User: The target is a response regulator from Lachnospiraceae: MYKIMIIDDNHISVDGICHNIDWSDLNAEVACKAYDGQQALDYLQNNMVDLIISDIEMPQLDGLSLAQNALKINSSIKIILISAFDKFEYAKQAIRLGAFDYIEKPLDYSYLKKIIRNALSMLNKEQRNLEILKQSRPIMIDNLL

The starting minibinder is: MKSKLDKLEEKIDKEIEEMKDERNREDLILLKKVFDRRKAILDDNNVKFVRIIKEVMEEIKKS

Structure prediction before any mutation:
Amino acid sequence: MYKIMIIDDNHISVDGICHNIDWSDLNAEVACKAYDGQQALDYLQNNMVDLIISDIEMPQLDGLSLAQNALKINSSIKIILISAFDKFEYAKQAIRLGAFDYIEKPLDYSYLKKIIRNALSMLNKEQRNLEILKQSRPIMIDNLL
Amino acid sequence: MKSKLDKLEEKIDKEIEEMKDERNREDLILLKKVFDRRKAILDDNNVKFVRIIKEVMEEIKKS
Repeated sequence: MYKIMIIDDNHISVDGICHNIDWSDLNAEVACKAYDGQQALDYLQNNMVDLIISDIEMPQLDGLSLAQNALKINSSIKIILISAFDKFEYAKQAIRLGAFDYIEKPLDYSYLKKIIRNALSMLNKEQRNLEILKQSRPIMIDNLL
Repeated sequence: MKSKLDKLEEKIDKEIEEMKDERNREDLILLKKVFDRRKAILDDNNVKFVRIIKEVMEEIKKS
């Protein structure tokens, strides 16, 4: 079961994503709801997360900085960033840091679910490929050691 | 008959080919990866997606 983290400083936005996505259909659960970037990073230090869905514009630690730090902790995490209309410099930065996708508000939850499924499908393919490599090279389990 | 997505794909590929700045070309290649992943969702011809890709491409070129 995939572990999802949702981050937005607006509680209504977090609840909207949580309640309008059928997580069981995705074989997933919301493991963490966070309302600031530091709270999210603290969770990531001790807990595994497969997918992060984060707003970019947050006080103190924004979603771009959060994404960069999350990828340093675990480079396999899939990241979906959400931004306000007409913030294309943020979209460029999101792409540069390796975000899986970038979404402009207002959210279409049906469309967001498709993007989440796509991200989890890619993660599943990557995990299967890693398992094949372990079977072929049991001494080297990390191709970047 | 070329779809809107096919035309955008051709434009992205052309911009990658013509981009002289190595960093900006790498950014366009990353943008192409996002485009390819979204295009693979065959039943999703979202006008917002086409708009976002076009605008991000212009932002990269301005760098």

Reply: All structures and binding effects discussed here are predicted by computation, and none is measured.

User: What does R37->E do to the binder?

Reply: R37 is on binder helix 2, and its partners are unknown because the starting design has no reliable placement on the target. Predicted affinity is lower with glutamate. This design also lacks a clear placement, so contacts cannot explain the result. The starting sequence remains the template, the design on which substitutions are made.

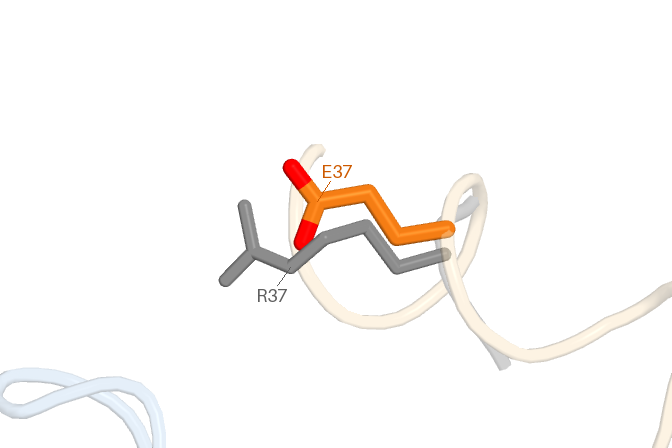
R37->E, with the old side chain gray and the new one orange; target residues, otherwise blue, are too distant to appear. These views use one predicted model apiece and draw its polar contacts as dashes; a bond that most other predictions lack is treated as absent in the text.

User: What about D27->W + N46->W?

Reply: Binder D27, on helix 2, and N46, in a loop, have no assignable partners. The modelled interaction gets weaker. Adding these large aromatic side chains leaves the binding position unresolved, and neither can be blamed individually.

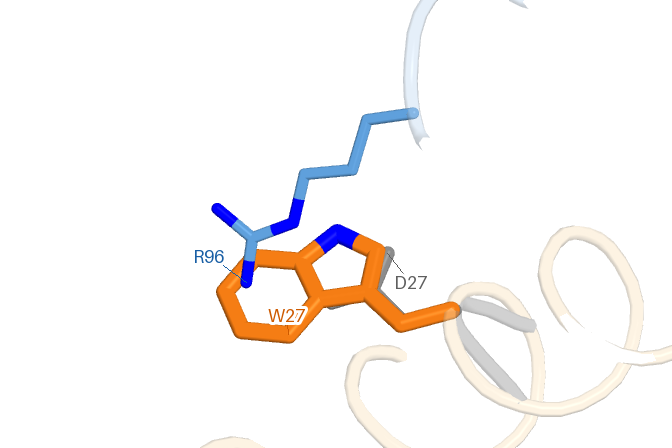
D27->W, shown with target R96.

User: And N24->Y + R37->F?

Reply: Both positions lie on binder helix 2, again without known contacts. The pair lowers predicted affinity. Placement is still uncertain, so no structural reason emerges, and the template is unchanged.

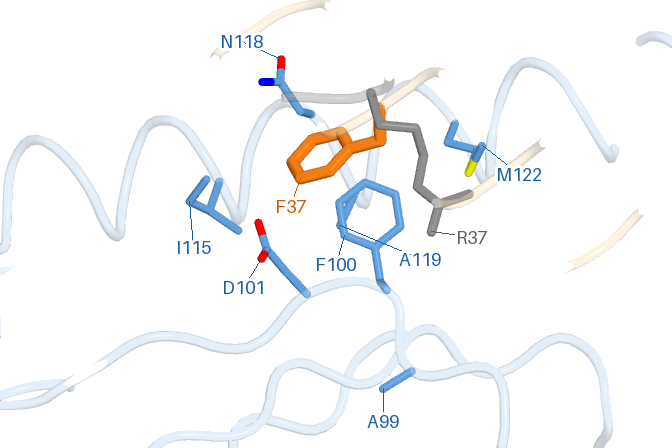
R37->F, with target residues including F100, D101, N118 and M122.

User: How does I52->F fare?

Reply: I52 sits on binder helix 3, with no dependable contacts. Predicted affinity is higher, and this design becomes the template. The binder now takes a defined position, with F52 against target F88, A91, Y102 and E104. A broad aromatic ring probably fills this largely hydrophobic patch better than isoleucine does.

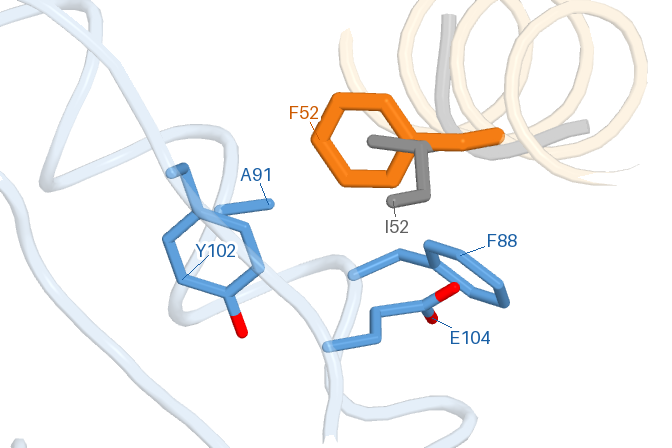
I52->F among target F88, A91, Y102 and E104.

User: What happens with R38->K?

Reply: R38, on binder helix 2, forms a salt bridge with target D101, lies against Y111 and I115, and hydrogen bonds to Y111 and the Y102 backbone. Lysine weakens the modelled interaction. It keeps the salt bridge but loses the other partners, suggesting that arginine's reach and branched hydrogen-bonding tip matter in addition to its charge.

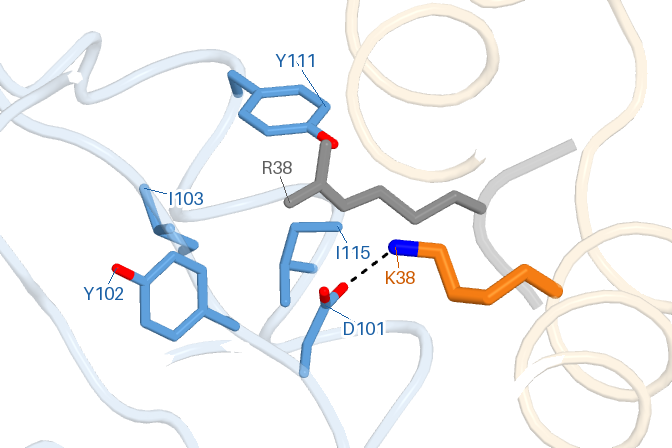
R38->K beside target D101, Y102, I103, Y111 and I115.

User: And F52->Y?

Reply: Binder F52 occupies the patch formed by target F88, A91, Y102 and E104. With tyrosine, predicted affinity is lower, so F52 stays. The binder no longer has a trustworthy placement. The added hydroxyl may be too bulky or too polar to bury here, though there are no reliable contacts to confirm that.

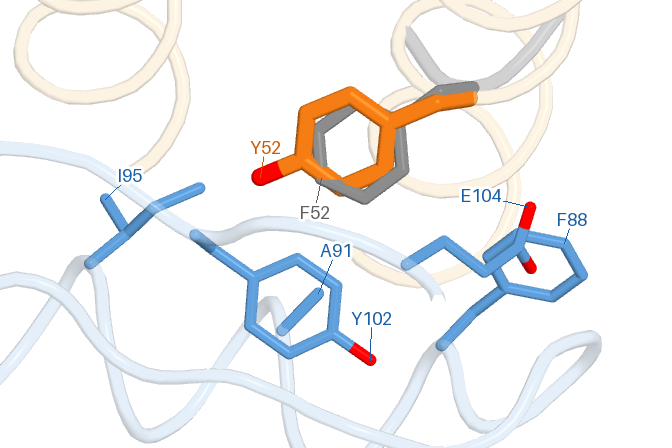
F52->Y with target F88, A91, I95, Y102 and E104.

User: What does R38->E do?

Reply: The template's R38 pairs with target D101 and also engages Y102, Y111 and I115. The modelled interaction gets weaker. Glutamate still touches D101 and I115, but it loses the hydrogen bonds and puts a negative charge beside D101, probably turning attraction into repulsion. R38 is retained.

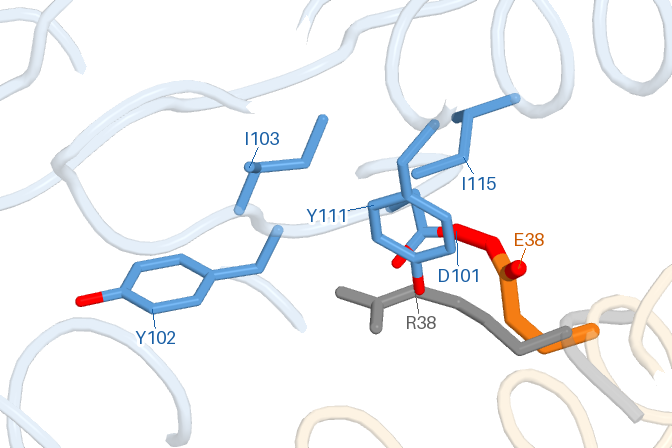
R38->E beside target D101, Y102, I103, Y111 and I115.

User: What about R23->Q + D36->L?

Reply: On binder helix 2, R23 is close to the similarly positive target R96, while D36 has no consistent partner. Predicted affinity is higher, and both substitutions enter the template. Q23 rests against R96, and L36 stays off the interface. Relief of charge repulsion is a plausible reason, but leucine could also help by favoring the helix, and their effects cannot be separated.

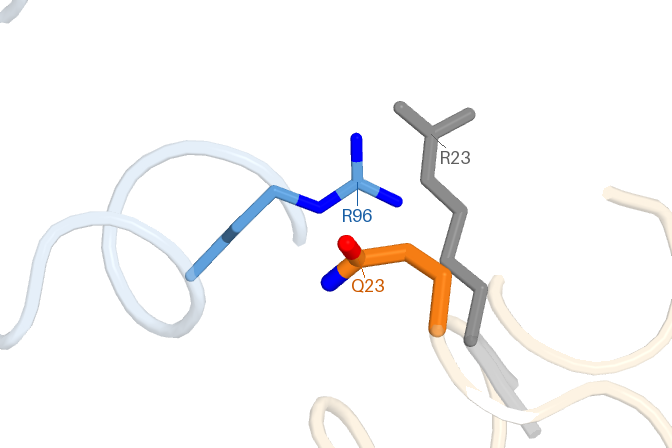
R23->Q next to target R96.

User: How does L30->K turn out?

Reply: L30, on binder helix 2, lies against target I95 and R96. The modelled interaction gets stronger, making this the new template. K30 preserves those contacts and adds a hydrogen bond to the R96 backbone. Binder D27 now also meets target R96, and binder V34 meets target I95. Lysine seems to suit this spot because its carbon chain can pack while its amine reaches a backbone oxygen.

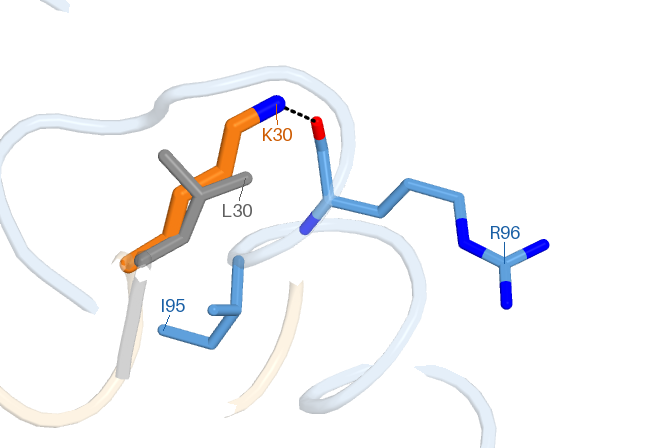
L30->K with target I95 and R96.

User: And R37->K?

Reply: In the template, R37 hydrogen bonds to the backbone of target F100, rests against F100 and M122, and uses its own backbone to hydrogen bond to target N118. Predicted affinity is much lower, so R37 stays. Lysine only grazes F100 and N118, and binder V34 loses contact with target I95 and D101. Arginine's flat, hydrogen-bonding tip probably holds this stretch of helix 2 in place in a way that charge alone cannot.

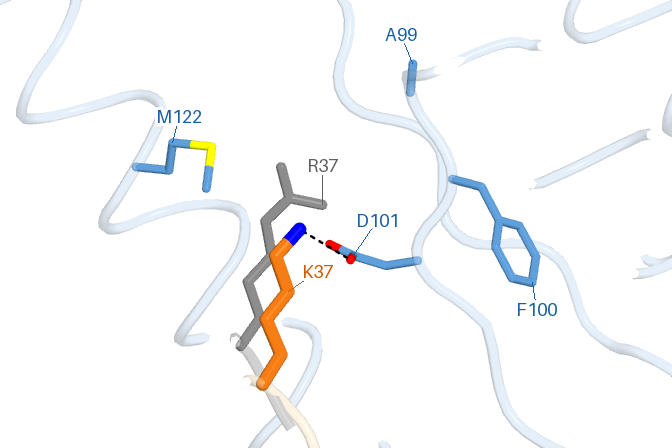
R37->K near target A99, F100, D101 and M122.

User: What comes of L42->I + D43->E?

Reply: Both are in the binder loop after helix 2, where L42 touches target Y111 and D43 has no lasting contact. Together they strengthen the modelled interaction and are carried forward. I42 still touches Y111, and E43 gains no partner. The contacts do not explain the gain or show which substitution is responsible.

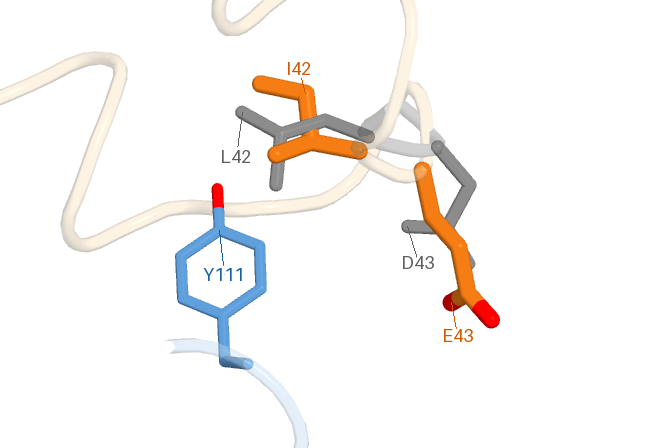
L42->I + D43->E, shown with target Y111.

User: What about K14->R?

Reply: K14, on binder helix 1, does not engage the target. Predicted affinity is about the same, and the template keeps K14. Arginine finds no partner either, which probably explains the neutral result.

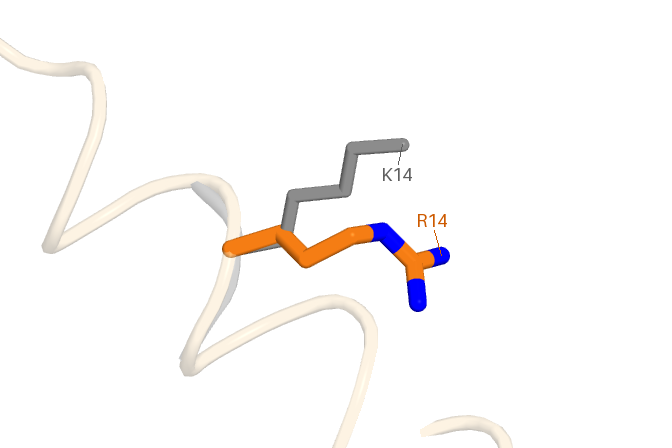
K14->R, with no target residue near enough to show.

User: How about E55->G?

Reply: E55, on binder helix 3, leans on target F88. The modelled interaction is essentially unchanged, and the substitution is not adopted. Glycine hardly reaches F88, and binder F52 also loses its contact with that ring. These particular contacts may contribute little.

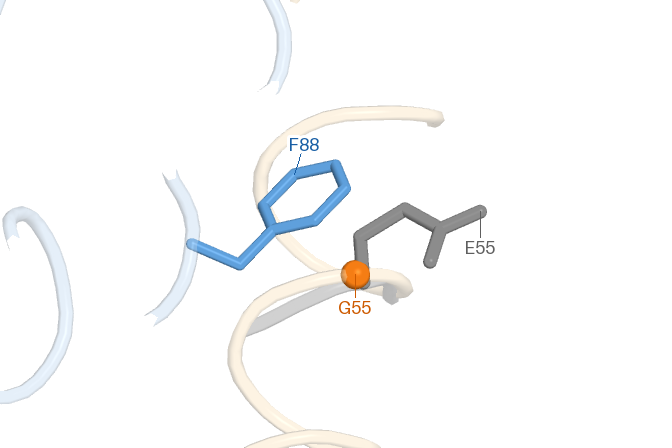
E55->G beside target F88.

User: What does L31->V do?

Reply: L31, on binder helix 2, sits against target I95. The modelled interaction gets much weaker, so L31 is kept. Valine still touches I95, but binder Q23, V34 and I41 lose their respective contacts with target R96, I95 and Y111. Valine is shorter and less suited to a helix, so it may shift how the whole of helix 2 lies on the target.

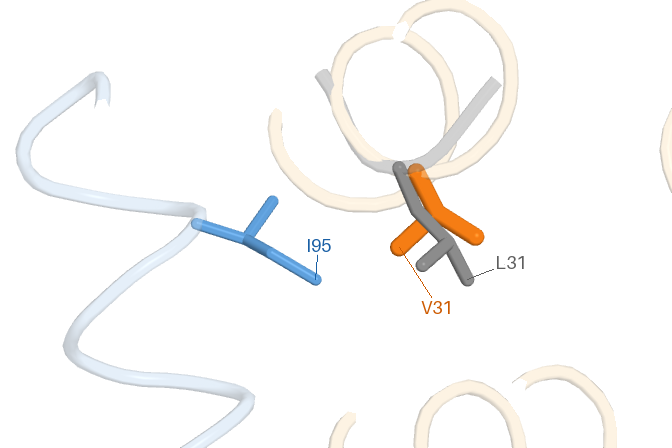
L31->V next to target I95.

User: And K48->E?

Reply: K48, on binder helix 3, only brushes target E104, K105 and P106. Predicted affinity hardly moves, and the template stands. Glutamate makes no persistent contact, so the position seems too peripheral for its charge to matter much.

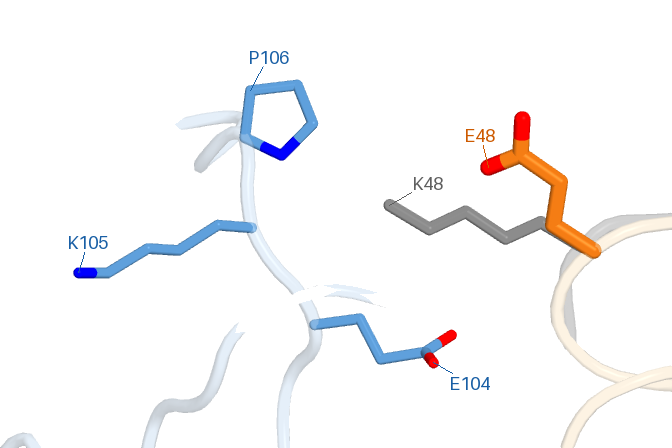
K48->E with target E104, K105 and P106.

User: What happens with K11->E?

Reply: K11, on binder helix 1, has no regular target partner. The modelled interaction stays about as strong, and K11 remains. Glutamate is likewise off the interface, where a charge reversal presumably has little influence.

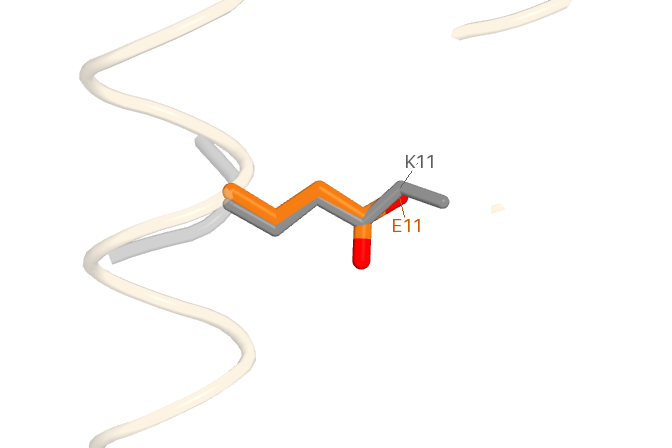
K11->E, with no target residue close enough to draw.

User: Which design is best overall, and what does this target want from a binder?

Reply: The best carries R23->Q + L30->K + D36->L + L42->I + D43->E + I52->F. Its predicted affinity is much higher than the starting design's, and its interface is modelled with confidence.

Its sequence is: MKSKLDKLEEKIDKEIEEMKDEQNREDLIKLKKVFLRRKAIIEDNNVKFVRFIKEVMEEIKKS

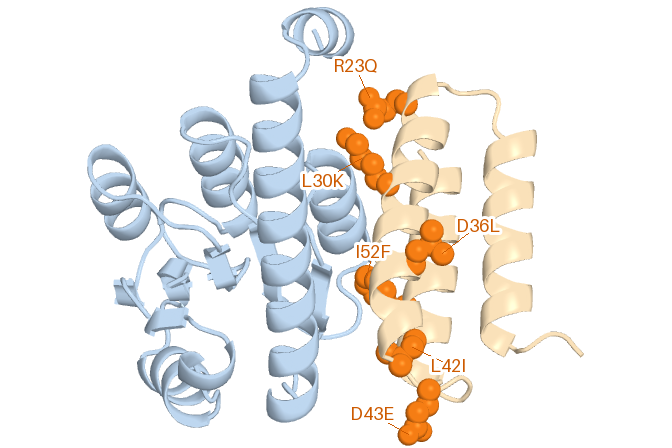
The whole final complex, with the target pale blue, the binder pale orange and side chains that differ from the start as orange spheres.

The predictions favor an interface carried by binder helices 2 and 3. On helix 2, they favor arginine at 37, reaching the backbone of target F100, and at 38, pairing with target D101 and hydrogen bonding to Y102 and Y111. Against target I95 and R96, they favor leucine at binder position 31 and a side chain that both packs and donates a hydrogen bond, such as lysine, at 30. Neutral glutamine at 23 and isoleucine at 42 belong to favorable designs, although each is seen only alongside another substitution.

On helix 3, the predictions favor phenylalanine at 52, in the patch around target A91 and Y102. The final model also has salt bridges from binder R51 to target D86 and, on helix 2, from binder D27 to target R96, but their individual value is untested.

The predictions argue against lysine or glutamate at binder positions 37 and 38, valine at 31, and tyrosine or isoleucine at 52, so even conservative substitutions can be costly there. They are largely indifferent to the substitutions tried at 11, 14, 48 and 55.